Minibinder variants against an SRPBCC family protein

The target is an SRPBCC family protein from unclassified Halobacteriales, possibly a single domain of it.

Target sequence: MSEVEDDIHVDAPPERVFEFMDDPENQVAVTPSLSSVESVEELLKGRRVEYAYSMAGASMQGTVKTVEYDPPTLMVWTLDGSVEGQIRQAFEPEDGGTRATYAAEYTVPVPALEGLAEPLIERYNRREVRTTLENLKDAVETLPVEE

Starting binder sequence: SRRRLRRRIKRIIRDTRRALYELRRRRGRDDDDDDIEELAAIYLLALIFAAVFDDDDDDFSDEERRFKALFKRAQKVLKRIKKRQQ

Predicted complex (target, then binder):
Amino acid sequence: MSEVEDDIHVDAPPERVFEFMDDPENQVAVTPSLSSVESVEELLKGRRVEYAYSMAGASMQGTVKTVEYDPPTLMVWTLDGSVEGQIRQAFEPEDGGTRATYAAEYTVPVPALEGLAEPLIERYNRREVRTTLENLKDAVETLPVEE
Amino acid sequence: SRRRLRRRIKRIIRDTRRALYELRRRRGRDDDDDDIEELAAIYLLALIFAAVFDDDDDDFSDEERRFKALFKRAQKVLKRIKKRQQ
């Protein structure tokens, strides 16, 4: 079982970066594998969101549930469905902006394939995490600032 | 060769997708549920392999070993399904 972690500097305060990623529709906008928000349930802390997603061309559905929620610093999600996993997002002050960290771990729930699946999913996941962070930076930094 | 691996990857994708379609149409009350789950995982892994293989020019020997394992597992599952249908 392996976790992929990457980070990026975003020229915006942690509160703004956290709020952007806290919106399920914005999450879809920056995450290549997510296709659409199917439903949203508000919890006492965070949300349970049903997403449609596509991994390498395979269409799936999954439930993302908030399990740690500490605005504007941290949110941790679990993913349940055809692929299981955990996603951790952290936002720390850095040079007047934010160091945004995205860590993700995914598994297929078929024990016979575990040893074969892990390296392939890790490589795919590493590209996905990096792209998501780059999209986040672009989206937050290019949002219009009205006069 | 890299070309031969690409053809074999495409064949796994095609064969597992077809088998999944047929199993899902029949019914879901016997060993088909376990086979559907494993075939779906194999199908996903073959698609992932194809995606990362096209972007990676230099890791051929490790990729070939992983592919052989995936191909062997796919053939085993597909053969088991055919035997059960007889």

None of these binders has been made or assayed, so every structure and binding effect described here is a prediction.

Variant 1. Y43K leaves predicted binding about the same. Y43, on the binder's second helix, only grazes the target's A58, and lysine finds no lasting partner there. The binder's D55 picks up a contact with the target's R127. The aromatic ring appears dispensable, but the starting design remains the baseline.

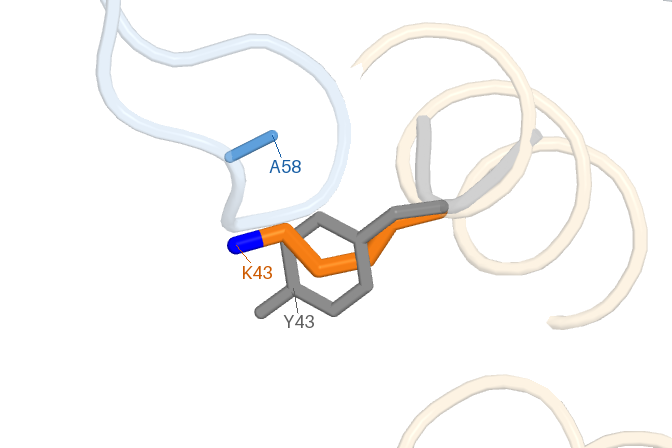
Y43K near the target's A58, with the old side chain in gray, the new one in orange and target residues in blue. Each close-up shows one of several predicted models, with close polar atoms joined by dashes; a bond that most other predictions lack is treated as absent in the text.

Variant 2. V52I is predicted to be tolerated, without a gain. Valine and isoleucine at this second-helix position both rest against the target's R123 and Y124, so the extra carbon reaches no new partner. The binder's R66 is no longer close to the like-charged R123 of the target, but this brings no evident benefit. The baseline stays.

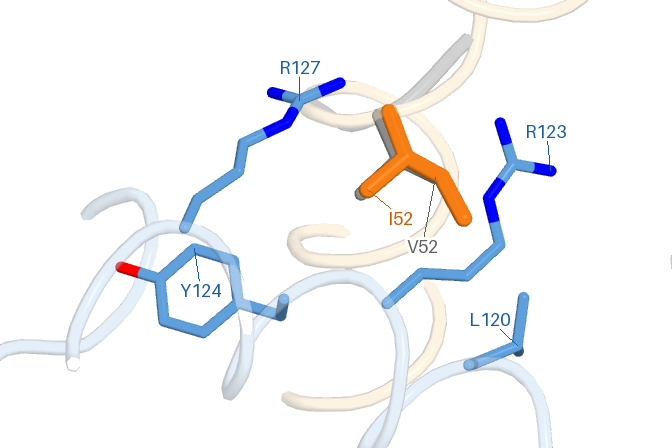
V52I with the target's L120, R123, Y124 and R127.

Variant 3. With F49W + D56G + E63I, the modelled interaction gets much weaker. In the baseline, the binder's F49 lies against the target's L120, loop residue D56 brushes the target's R123, and third-helix E63 forms a salt bridge with that arginine. The variant cannot be placed reliably on the target. Losing the salt bridge or crowding L120 with a larger ring could explain this, though no replacement is isolated. None is kept.

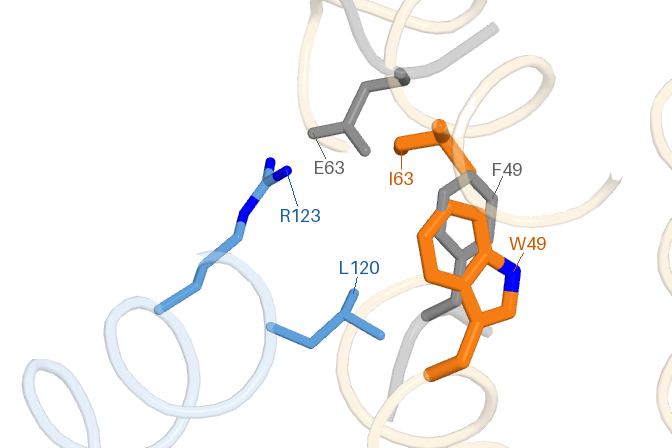
F49W and E63I beside the target's L120 and R123.

Variant 4. L45D + I48V + D56E is predicted to be severely damaging and is discarded. On the binder's second helix, L45 sits among the target's L113, A117 and I121, while I48 meets the target's M55, L120 and Y124. Binder D56 is peripheral. No dependable complex emerges, so the new contacts are unknown. L45D is the likeliest culprit, since burying a carboxylate among nonpolar side chains costs it its water without supplying a partner.

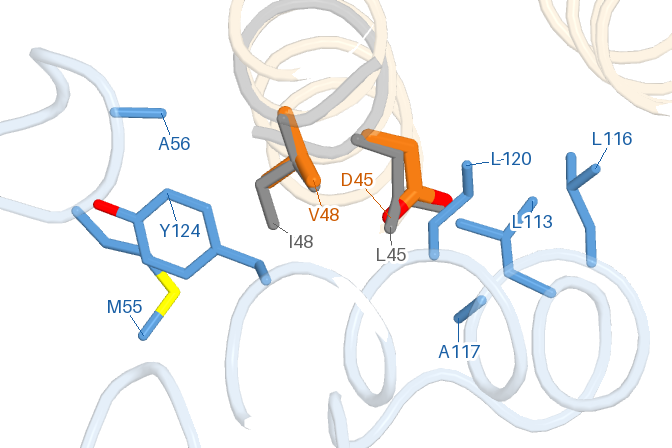
I48V and L45D, overlaid on the earlier design's pose, with target residues including M55, L113, A117, L120 and Y124.

Variant 5. For E37I, predicted binding is essentially unchanged. The binder's E37, early in the second helix, leans on V110 in a target loop. Isoleucine only skims the target's P109 and V110, so the added hydrophobicity seems to find little surface to cover. The baseline is retained.

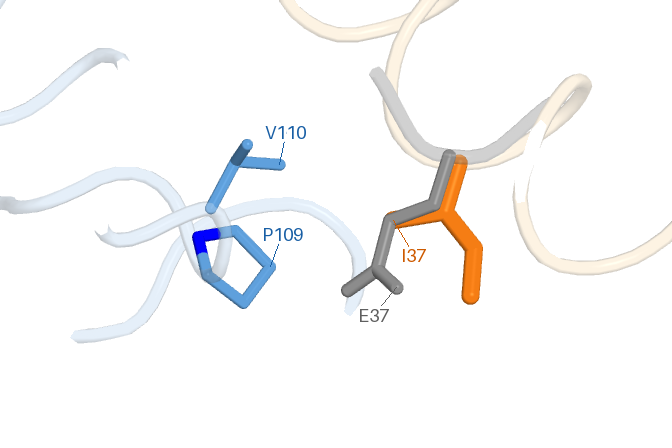
E37I next to the target's P109 and V110.

Variant 6. E37R + Y43F + F49L makes little difference to the modelled interaction. The binder's R37 keeps the contact with the target's V110 despite the reversed charge, and L49 takes over from phenylalanine against the target's L120. Binder F43 brushes the target's M60 in place of A58, and binder I48 loses the target's M55. In this setting, an aliphatic side chain seems sufficient at 49. The set is not carried forward.

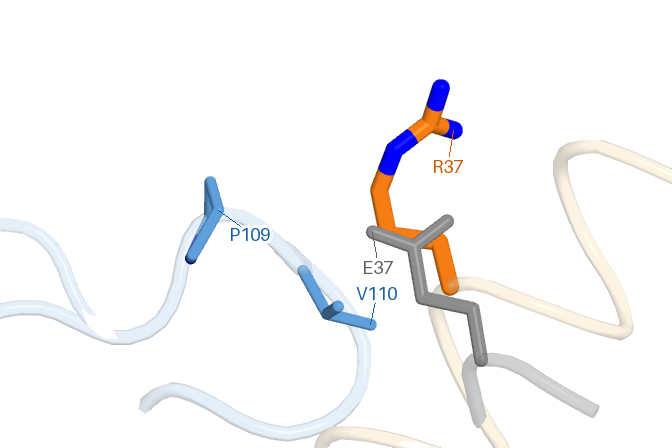
E37R with the target's P109 and V110.

Variant 7. E37L is predicted to be neutral, and the baseline holds. Leucine lies against the target's V110 just as glutamate does. Acidic, basic and nonpolar side chains have now given similar results at binder position 37, which suggests an edge site with little chemical preference.

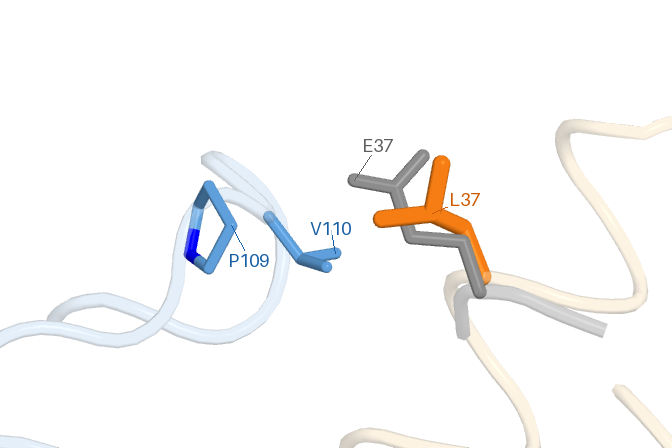
E37L alongside the target's P109 and V110.

Variant 8. E38V + L44W + A51Y gives weaker predicted binding. All three lie on the binder's second helix, where E38 contacts the target's V110, L44 covers the target's strand residues M55 and M60, and A51 sits against the target's Y124. The variant's position on the target is uncertain. The large rings may not fit where leucine and alanine do, but losing E38 could also matter. The set is dropped.

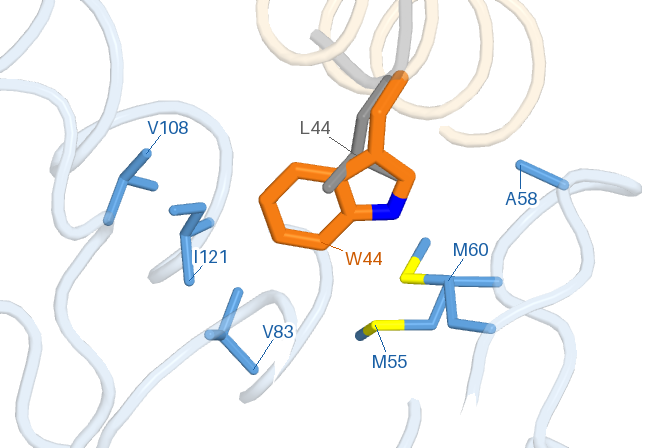
L44W among the target's M55, A58, M60, V83, V108 and I121.

Variant 9. On its own, E38D is predicted to be damaging. The binder's E38 rests against the target's V110, whereas the aspartate version yields no trustworthy complex. Since the charge is unchanged, length may be what counts: glutamate can lay its methylenes on the valine while holding its carboxylate farther out. Aspartate also favors a helix less, as does the valine tried here earlier. E38 stays.

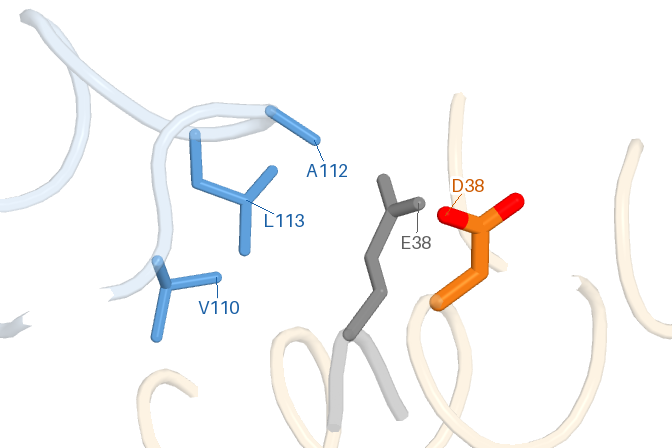
E38D near the target's V110, A112 and L113.

Variant 10. With D62E, the modelled interaction gets stronger. Neither aspartate nor glutamate at this position in the binder's third helix makes a steady contact with the target, so the contacts do not explain the gain. Glutamate's greater helix propensity may help indirectly. This variant becomes the baseline.

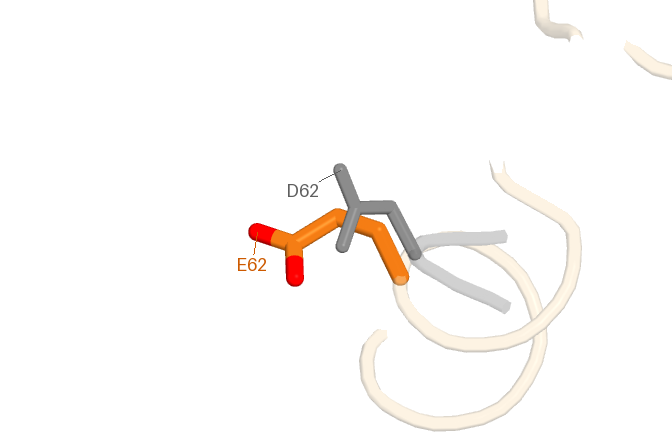
D62E, with no target residue near enough to be drawn.

Variant 11. Y43V has no appreciable effect on predicted binding. The binder's tyrosine has only a glancing contact with the target's A58, and valine has no persistent contact at all. As with lysine, removing the ring seems to cost little. The baseline remains the D62E design.

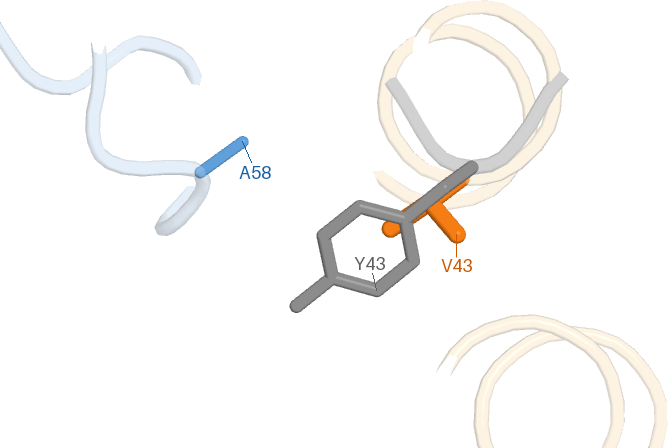
Y43V near the target's A58.

Variant 12. A41N + L45A + F49I is predicted to be highly damaging. These positions run along one face of the binder's second helix, with A41 against the target's V110, L45 against L113, A117 and I121, and F49 against L120. No reliable bound arrangement is found. Alanine at 45 probably leaves a gap, while asparagine at 41 brings a polar amide to a greasy surface, but their effects cannot be separated. The variant is set aside.

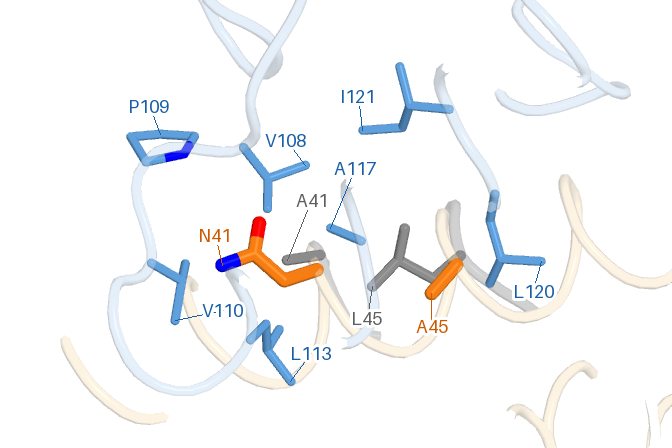
L45A and A41N, overlaid on the earlier design's pose, with target residues including V110, L113, A117 and I121.

Variant 13. E37D + L44D + L47R makes predicted binding much weaker. In the baseline, the binder's E37 touches the target's V110, L44 lies over the target's M55 and M60, and L47 meets the target's A56 and A58. The variant has no well-defined placement. Given how permissive position 37 has been, charging the two leucine positions is the more plausible cause, as both face nonpolar side chains. Nothing is kept.

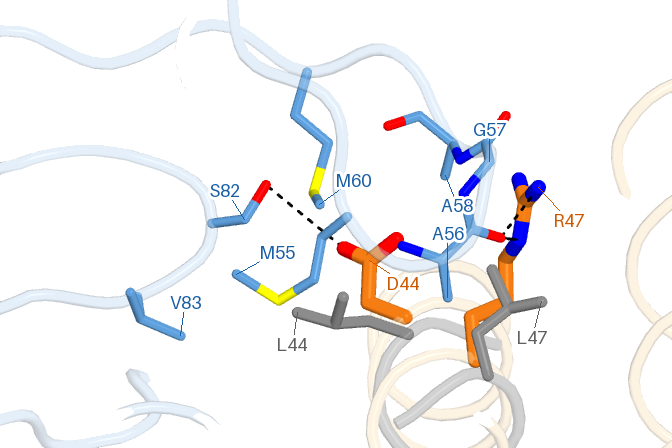
L47R and L44D with target residues including M55, A56, A58 and M60.

Variant 14. Under L45N + A51G + D56T, the modelled interaction weakens sharply. The baseline's L45 nestles against the target's L113, A117 and I121, and its A51 touches the target's Y124 while making a backbone hydrogen bond to the target's R127. Binder D56 has no stable partner. The new complex is too uncertain to read. Asparagine probably suits the nonpolar site poorly, and glycine may loosen the helix as well as removing a methyl group. The baseline stands.

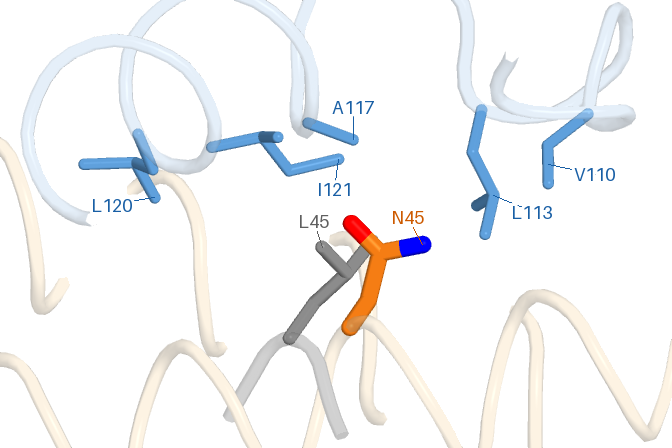
L45N surrounded by the target's V110, L113, A117, L120 and I121.

Variant 15. E37R + A40K + R66Y is predicted to be advantageous. On the binder's third helix, R66 touches the target's P119 but places a positive charge near the target's R123. Tyrosine removes that charge and covers both P119 and L120 of the target. The binder's R37 adds the target's P109 to its V110 contact, and K40 just reaches the target's S82. Elsewhere, the target's R123 gains a contact with binder F53 and a salt bridge with binder E62. The binder's A41 and F49 lose the target's V110 and L120, respectively, and its D55 loses a salt bridge to the target's R127. R66Y is an appealing explanation but is not tested alone. All three replacements enter the baseline.

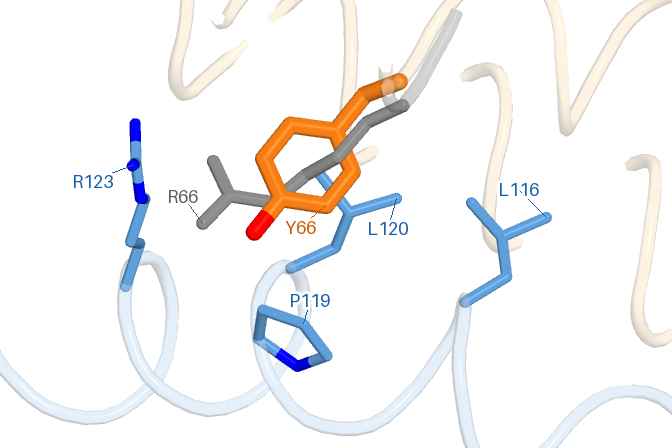
R66Y with the target's L116, P119, L120 and R123.

Variant 16. For R24K + Y43K + I48V, predicted binding is stronger. The binder's smaller V48 keeps the target's M55 and Y124 and trades L120 for I121. Binder F49 regains L120, while the binder's loop engages the target's R123 through F60 and a backbone hydrogen bond from D59. Binder L44, L45 and L47 give up contacts with the target's M55, L116 and A56, respectively. K43 drops tyrosine's contact with the target's A58, and first-helix position 24 has no steady target contact before or after. Valine may let the helix settle differently, though its share of the gain is unknown. Its presence here also supports the suspicion of L45D in variant 4. This is the new baseline.

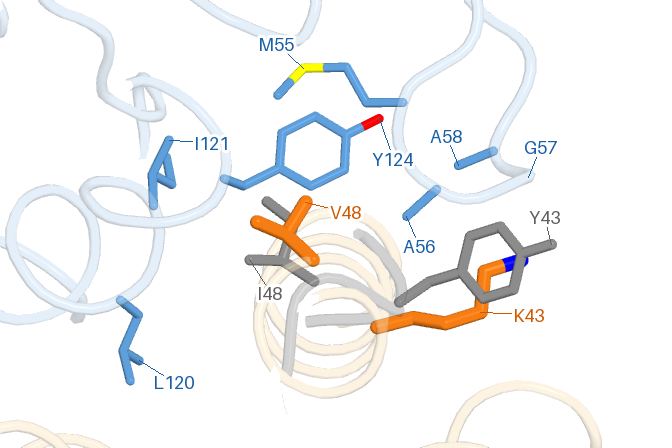
I48V and Y43K with target residues including M55, A58, L120, I121 and Y124.

Variant 17. L44F + L47A + L78M leaves the modelled interaction far weaker. The binder's F44 extends beyond leucine's contact with the target's M60 to M55, V83 and I121. Binder A47 settles on the target's M55, where leucine grazed A56 and A58, and third-helix position 78 still has no lasting target contact. Binder I13 and R37 gain the target's A58 and P109, and binder K43 hydrogen-bonds to the backbone of the target's S59. However, binder I42, V48 and F49 lose the target's L113, I121 and L120, respectively. The larger ring may pull the helix off its seat, so that new contacts come at the expense of more useful ones. The set is not adopted.

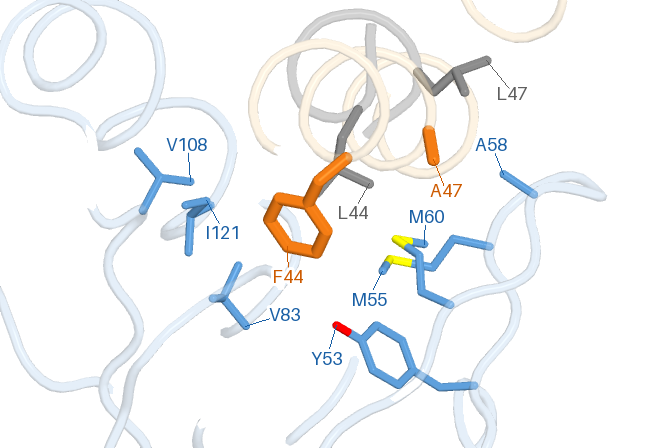
L44F and L47A among target residues including M55, A58, M60, V83 and I121.

Variant 18. A41M + L45W + D59Y is predicted to be strongly damaging. In the baseline, the binder's A41 fits against the target's V108, L45 meets the target's A117 and I121, and D59 makes the backbone hydrogen bond to the target's R123. No credible complex results. Enlarging two residues a helical turn apart probably overfills the interface, though the loop replacement may contribute. The baseline is unchanged.

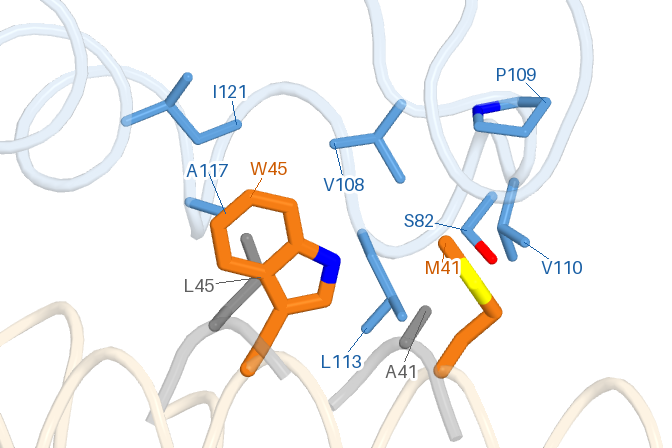
L45W and A41M with target residues including V108, V110, L113, A117 and I121.

The best design overall is variant 16, which carries R24K + E37R + A40K + Y43K + I48V + D62E + R66Y. Its predicted binding is much stronger than the starting design's, and its interface is modelled with confidence.

Final binder sequence: SRRRLRRRIKRIIRDTRRALYELKRRRGRDDDDDDIRELKAIKLLALVFAAVFDDDDDDFSEEERYFKALFKRAQKVLKRIKKRQQ

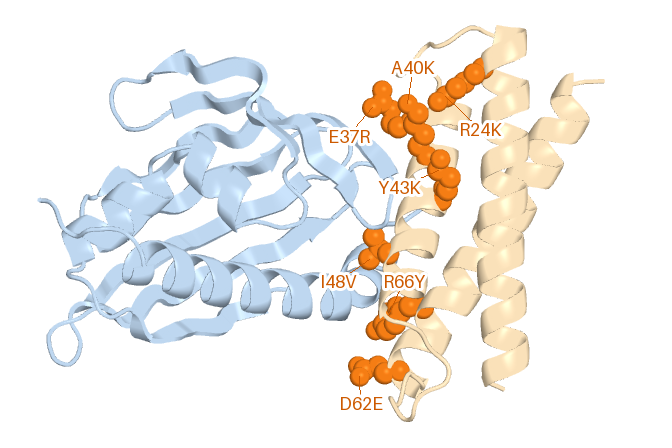
The whole final complex, with the target in pale blue, the binder in pale orange and side chains that differ from the start as orange spheres.

For this target, the predictions favor a binder helix with a closely fitted nonpolar face. That means alanine at 41 against the target's V108, isoleucine at 42 against L113, leucine at 44 against M60, and leucine at 45 against A117 and I121. Farther along, binder V48, A51 and V52 gather around the target's Y124, and F49 covers the target's L120, with leucine tolerated at 49 and isoleucine at 52. Binder position 38 prefers glutamate to aspartate beside the target's V110, whereas 37 and 43 accept varied chemistry.

Around the target's R123, the models favor acidic and nonpolar partners: salt bridges from binder D58 and E63, a backbone hydrogen bond from D59, and packing from F60. On the third helix, the preferred design has tyrosine in place of arginine at 66, covering the target's L116, P119 and L120 with help from binder A69 and L70. Glutamate is favored at 62, for reasons the contacts leave open.

The predictions argue against charged or polar side chains at binder positions 41, 44, 45 and 47, against extra bulk at 41, 44, 45 and 51, and against shrinking L45. These cautions come from combined replacements, so they apply more firmly to the helical face as a whole than to any one position.